# Designing a minibinder against a Bifidobacterium IrrE-like protein

The target is an IrrE N-terminal-like domain-containing protein from Bifidobacterium: MRNTLKVLISPHDTYGSLRLMADRLGVRVRSENIPGDDLCGYFEAWNNAIIIDRSMTYRGKRCTLVHELVHWSHGDFFHGSVIDSRLENRARREAAWLLVDPREYEQAESMYEGESKSIAIELDVTLQIIEDYRDMVLAPLRDQCAAL

The starting design is a 79-residue minibinder: MEVEFDAGIRVRRRKTRKSEAYKVNLRYDPDSRTLEAVIIDSSGRVIREFVLPFEAAESLESAIDKALEKAIEEIRKRS

This is the structural model for those sequences.
């Protein structure tokens, strides 16, 4: 499956613009009050619907929606536990790749002297996105360059 | 006349920041007017099962939606 999300998603897309895009792709997105504070969201295959917890910040909703769209774009459904880990790691890496502009990251890293929480706020993403970007996008590139 | 469905659910936990996949097997019994639900985790284990009756005027689609809402609640409470 080609990852067409890179052509469609910009690091600057708002939660609202991502919902409009999801609608065009044929997946429903709903914001709902999910009881408790246990879930950020979920996907229901029966209804082809992504449900996002209304109580999250828009930063959280934006990152959660992109993560779920990555799963949806790959057709990630019920699998065994080992395979689920690989699919989850792929989704985390791709979401970070979609949501972080490398130039903006470099500028923010310099400005805040590498402080992850400040960088996350500056780039309007969750801390997890910055951690995943470092671990799953940057670190592999640095290892590749160092081996040259 | 029994009808059986599988419905996939993937949740994203706030605390662990991880996703979990589940399958909900739904079985409709028109004679008893019940919908049986079995929630199965990614390792193939049944974590919960329940039975919902539904009224004569209620559509099967509506009953399925109610069962899936209950399944989400049971999954949410799991950890």

The binder's first strand pairs with the target's backbone from C40 to A45. Binder R10 and R12 reach toward the target helix bearing H67, E68 and H71, while binder R14 meets the acidic loop around D37 and D38. The binder's helix lies against target W46, Y42 and P35.

All structures and outcomes here are computed, and none has been measured. Each candidate is made from the best design so far, the incumbent, and compared with it.

## 1. Positions 12, 14, 22 and 40

What happens with R12->Y + R14->E + Y22->V + I40->F? The candidate comes out far behind in the prediction, with no reliable placement on the target. In the incumbent, R12 and R14 form salt bridges with target E88 and D53, while Y22 and I40 only graze target F78. Glutamate at 14 would face like charges, a plausible problem, though no replacement can be singled out.

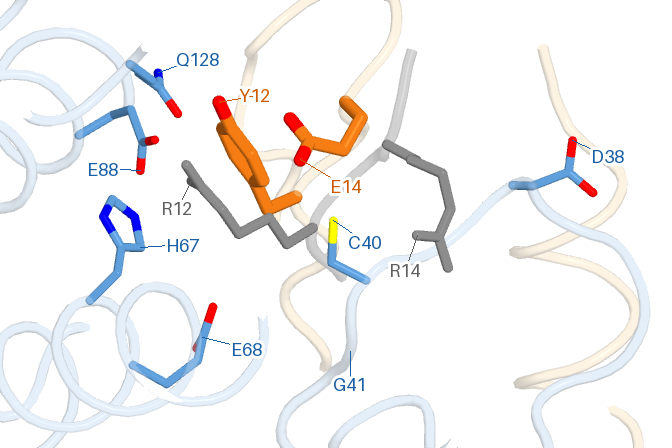
R12->Y and R14->E are overlaid on the incumbent near target C40, H67 and E88, with old side chains gray, new ones orange and target residues blue. Dashes in these pictures mark polar contacts in a single prediction; a bond that most other predictions lack is treated as absent in the text.

## 2. Positions 10, 14, 21 and 76

How does R10->Y + R14->Y + A21->K + R76->F fare? It is a large predicted loss, and the model cannot settle on a complex. The original arginines pair with target E68, D53 and D38, respectively. Uncharged aromatic rings cannot reproduce those salt bridges, which may explain the result, but A21->K could also contribute.

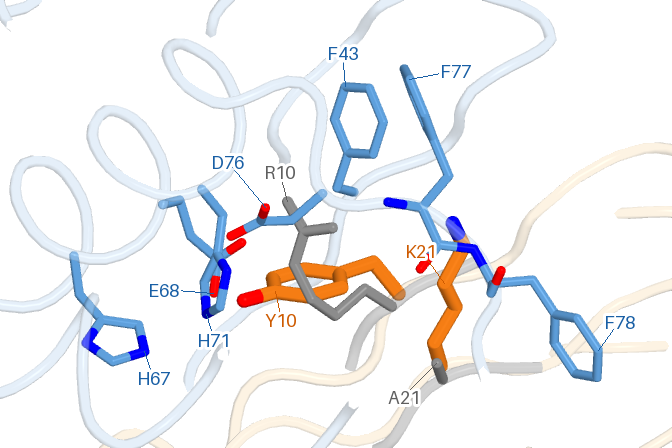
R10->Y and A21->K are overlaid on the incumbent near target F43, E68, H71 and F78.

## 3. Position 13

What about R13->I alone, in the first strand? This candidate is much less likely to bind, by the model, and its position is uncertain. Binder R13 simply rests against target L39, a neighbor that isoleucine might be expected to suit. The contacts do not explain the loss.

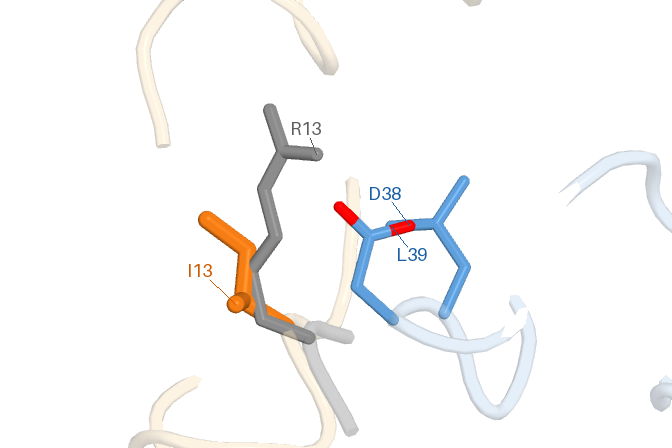
R13->I is shown beside target D38 and L39.

## 4. Position 14

Where does R14->H, in the following loop, leave the design? It falls far behind in the prediction, without a dependable binding mode. R14 hydrogen-bonds to the backbone of target D37 and L39 and forms a salt bridge with D53. Histidine is shorter and mostly neutral, so it probably lacks the reach and charge this acidic patch favors.

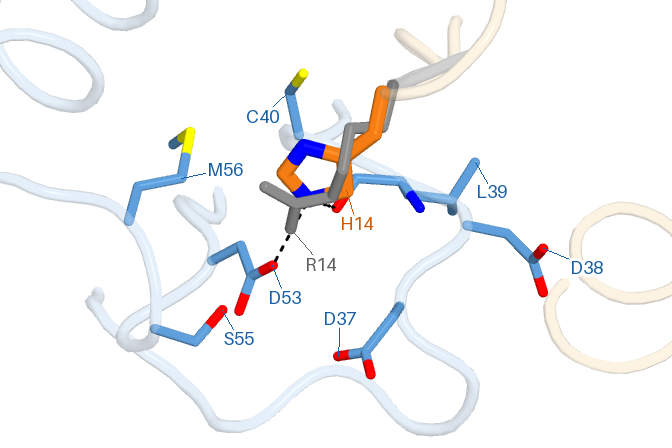
R14->H is shown with target D37, D38, L39 and D53.

## 5. Position 21

What does A21->V do in the second strand? The result is a predicted loss, again with no trustworthy complex. Binder A21 only brushes target F78 and D84. A branched side chain might crowd that spot, but such faint contacts establish no cause.

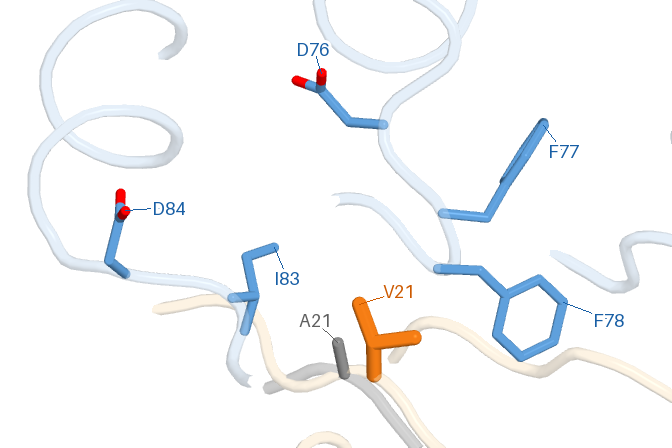
A21->V is shown near target F78, I83 and D84.

## 6. Position 64

How does the helix take I64->V? The candidate comes out ahead in the prediction and becomes the incumbent. Both side chains lie against target W46. Valine keeps that hydrophobic contact with one carbon fewer and perhaps fits the ring more comfortably, though the contacts leave the gain unexplained.

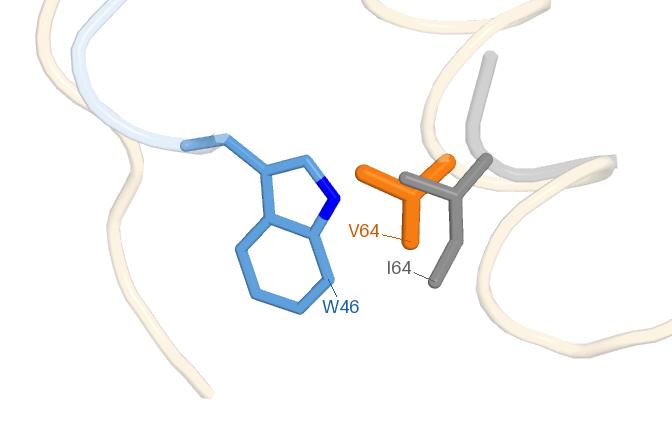
I64->V is shown beside target W46.

## 7. Position 12

What follows from R12->L in the first strand? It brings a large predicted gain and is carried forward. Leucine keeps the backbone hydrogen bonds to target C40 and G41 and still nestles against C40 and H67. It gives up arginine's hydrogen bonds to target H67 and Q128 and the salt bridge to E88. The inference is that a compact hydrophobic group suits this niche better than a long charged one.

Elsewhere, binder A21 gains contact with target I83, while binder S42 and L68 lose theirs with target S81 and E44.

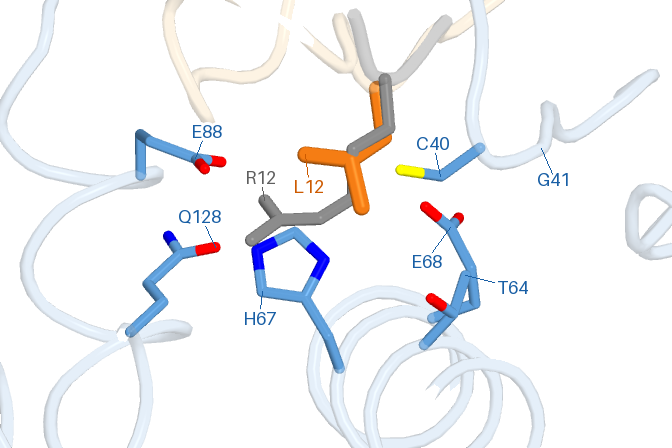
R12->L is shown among target C40, G41, H67 and E88.

## 8. Position 22

Does Y22->F, in the second strand, make a difference? The prediction is about level, so the incumbent stays. Tyrosine only skims target F78, and phenylalanine has no consistent partner. Binder R10 picks up contact with target I83, but the lost hydroxyl appears to matter little.

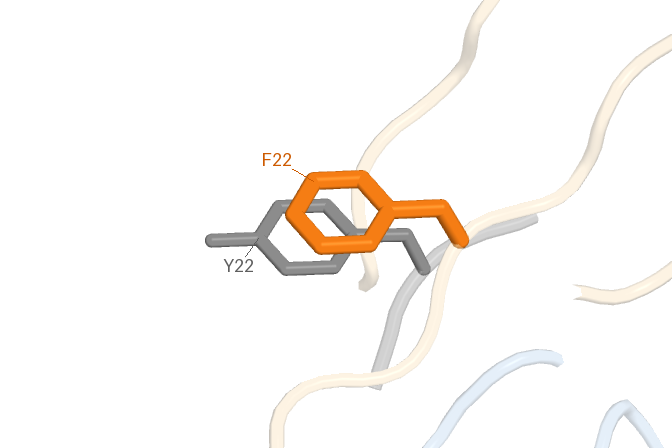
Y22->F is shown with no target residue close enough to draw.

## 9. Position 7

What comes of A7->E in the first strand? By the model, the candidate is far less likely to bind, and no convincing complex emerges. Binder A7 sits at the edge of target W46. A longer, negatively charged side chain may be hard to accommodate beside that ring on an already acidic surface.

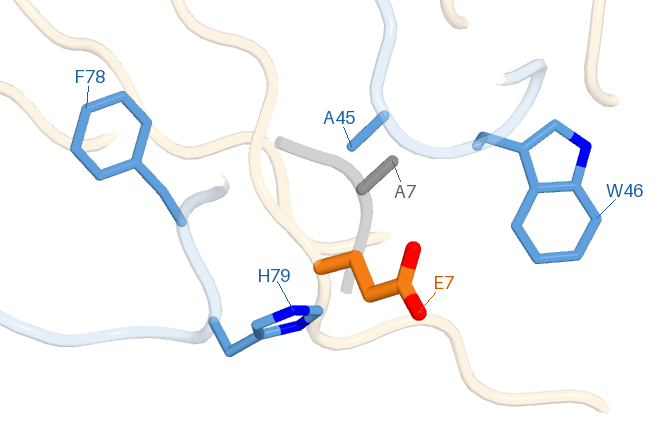
A7->E is overlaid on the incumbent near target A45, W46 and H79.

## 10. Position 17

How does the loop respond to R17->Q? This is a predicted gain, giving a new incumbent. Glutamine stays against target Q128 but drops arginine's salt bridge with target E131. That peripheral charge pair is apparently dispensable, although the contacts do not show why removing it helps.

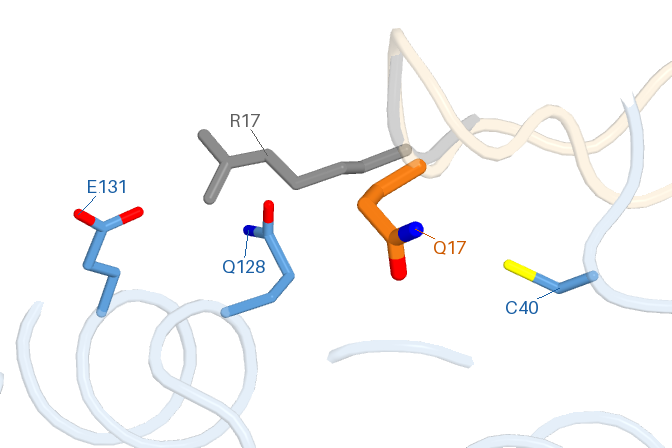
R17->Q is shown near target Q128 and E131.

## 11. Positions 5, 11, 23 and 76

What is the effect of F5->Y + V11->A + K23->L + R76->K? The candidate ends up far behind in the prediction, with the binder placed differently. Position 5 leaves target W46, position 11 leaves L39 and Y42, and position 76 leaves the loop around P35 and D38. Binder L23 meets target W97 and L141 instead of F78. Weakened hydrophobic anchoring could underlie the move, but the replacements cannot be judged separately.

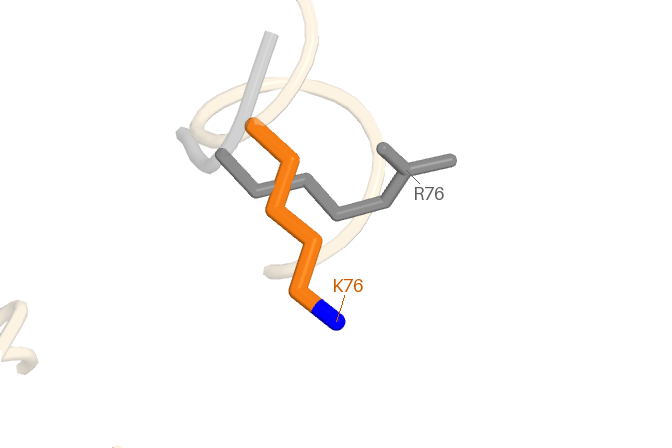
R76->K is shown with the two binders superimposed and no target residue close enough to draw.

## 12. Position 12

What does L12->T change in the first strand? The model predicts a large loss. Threonine preserves the backbone pairing and adds a hydrogen bond to target E68, but loses leucine's contacts with target T64 and H67. Binder R10 also loses its salt bridge to E68 and its contact with target F43, and binder F5 leaves W46, which binder A7 and I9 now touch. Threonine seems too small and polar for this niche, and it may compete with R10 for E68.

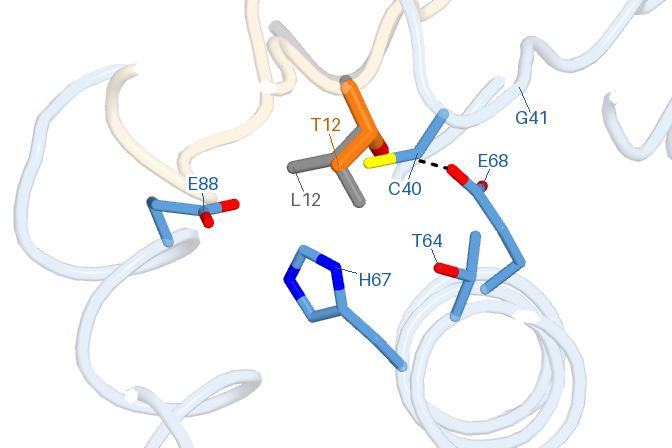
L12->T is shown among target C40, T64, H67 and E68.

## 13. Positions 13, 14, 21 and 23

Where does R13->F + R14->H + A21->E + K23->Y land? It is much less likely to bind, by the model, which finds no firm placement. The original residues touch target L39, D53, I83 and F78, respectively. R14->H was a large predicted loss alone in an earlier design and may suffice here, so we learn little about the others.

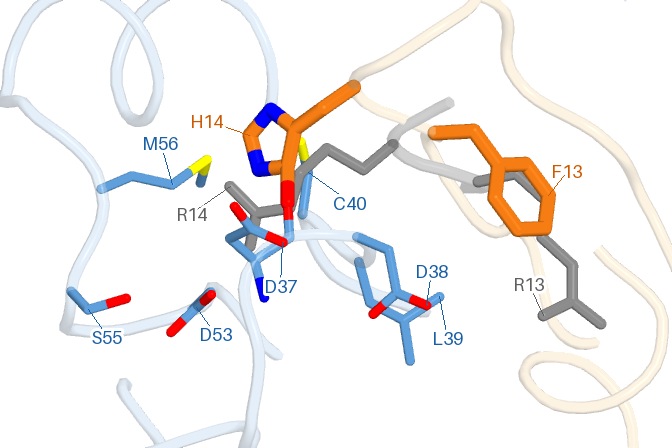
R14->H and R13->F are shown near target D37, D38, L39 and D53.

## 14. Positions 7, 13, 73 and 76

What results from A7->T + R13->P + E73->I + R76->Q? The candidate comes out ahead in the prediction, and all four replacements are kept. Binder T7 lies against target W46 and hydrogen-bonds to its backbone, where alanine made only a glancing contact. Binder I73 adds a hydrophobic contact with target P35 that glutamate lacked.

Binder Q76 trades the salt bridge with target D38 for a hydrogen bond to its backbone, while keeping the one to P35. Binder P13 only grazes target D38 and L39, so arginine is not indispensable at 13. A closer fit at W46 and P35 may explain the gain, but credit belongs to the set.

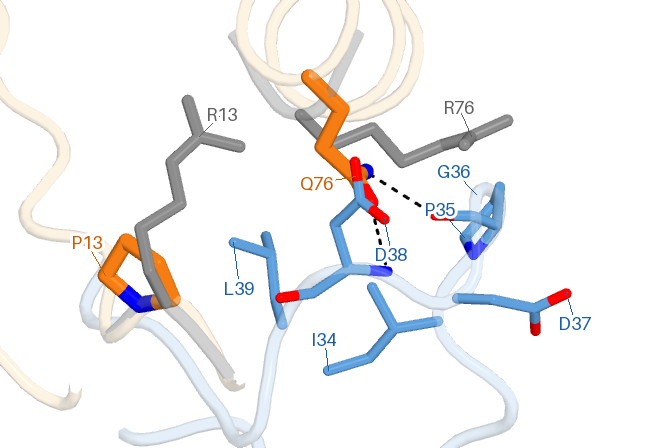
R76->Q and R13->P are shown along the target loop from I34 to L39.

## 15. Position 14

How does R14->K compare? There is essentially no predicted change, and the incumbent keeps arginine. Lysine retains the salt bridge to target D53 and adds one to D37, while losing the hydrogen bond to the L39 backbone. Binder K18 also comes near the like charge of target R92. Set beside histidine, this suggests that position 14 needs a long, positive side chain.

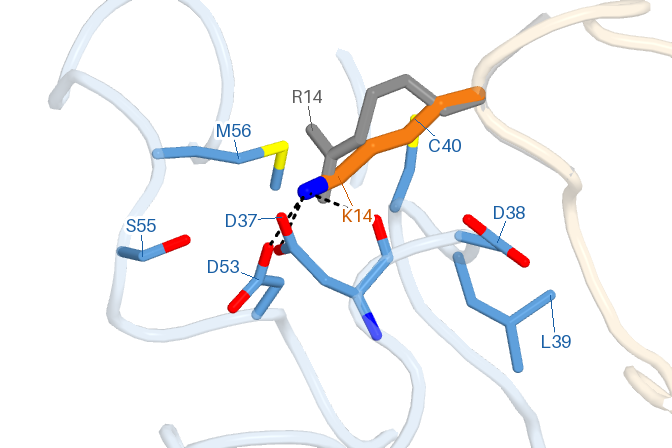
R14->K is shown with target D37, D38, C40 and D53.

## 16. Positions 6, 14, 59 and 61

What happens with D6->P + R14->K + S59->T + E61->D? The candidate comes out behind in the prediction. Binder K14 again pairs with target D37 and D53, and binder D61 gains a hydrogen bond to target W46. Position 6 loses a faint contact with target H79, and position 59 has no regular partner either way. Since R14->K alone made little difference, suspicion falls on the others, perhaps on proline disturbing the first strand.

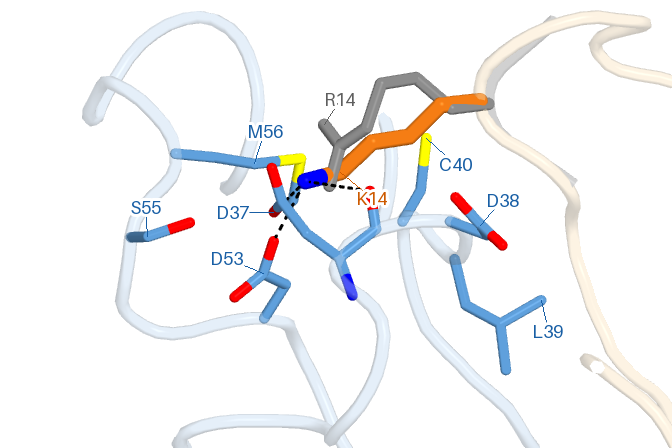
R14->K is shown near target D37, L39 and D53.

## 17. Positions 10, 14, 23 and 61

How does R10->Y + R14->H + K23->F + E61->K fare? It is a large predicted loss, with no well-defined complex. Binder K23 and E61 only skirt target G80 and W46, whereas R10 and R14 hold salt bridges to target E68 and D53. Removing those charges is the likelier cause, though R10->Y is never tested alone.

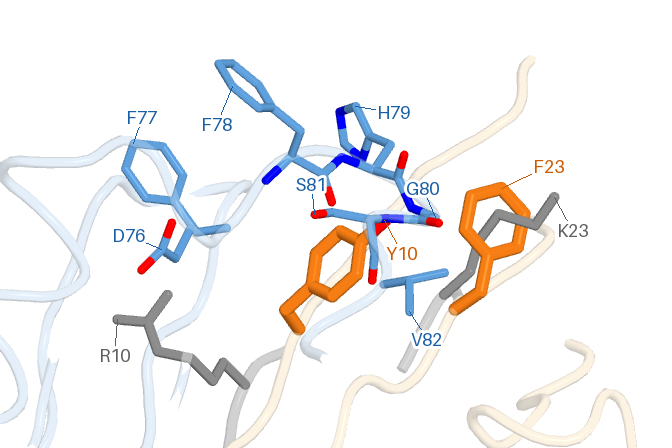
R10->Y and K23->F are overlaid on the incumbent near target residues D76 through V82.

## The best design and what the target wants

The best design is candidate 14, which carries A7->T + R12->L + R13->P + R17->Q + I64->V + E73->I + R76->Q. It comes out far ahead of the start in the prediction, and its interface is modelled with confidence.

Its sequence is: MEVEFDTGIRVLPRKTQKSEAYKVNLRYDPDSRTLEAVIIDSSGRVIREFVLPFEAAESLESAVDKALEKAIIEIQKRS

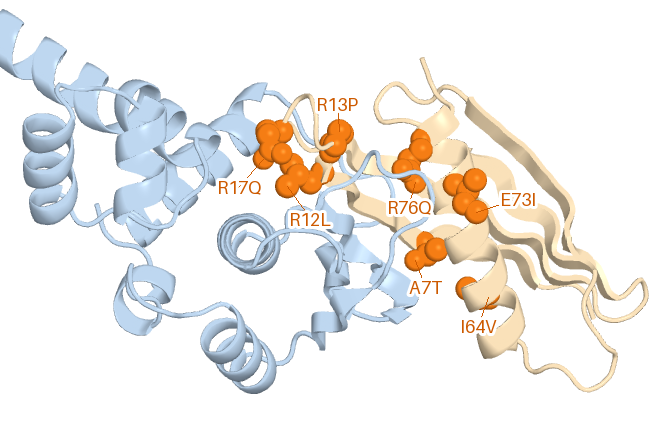
The whole final complex is shown with the target pale blue, the binder pale orange and side chains that differ from the start as orange spheres.

The predictions favor a binder whose G8, R10 and L12 pair with the target's backbone at A45, F43, G41 and C40. Position 12 does best with leucine against target C40 and H67. Position 14 wants arginine or lysine facing target D53. R10 is worth keeping for target E68, although it is only ever replaced in combinations.

Around this core, the favored design covers target W46 with F5, T7, V64 and L68, and target Y42 with I9, V11 and I72. Its I73 and Q76 meet the target loop at P35, with support only as part of a set, and neutral Q17 is preferred to arginine at the rim.

The predictions argue against threonine at binder position 12, histidine at 14, glutamate at 7, isoleucine at 13 and valine at 21. They favor judging each salt bridge by its setting: those at 12 and 17 can go, while the positive charge at 14 is best preserved.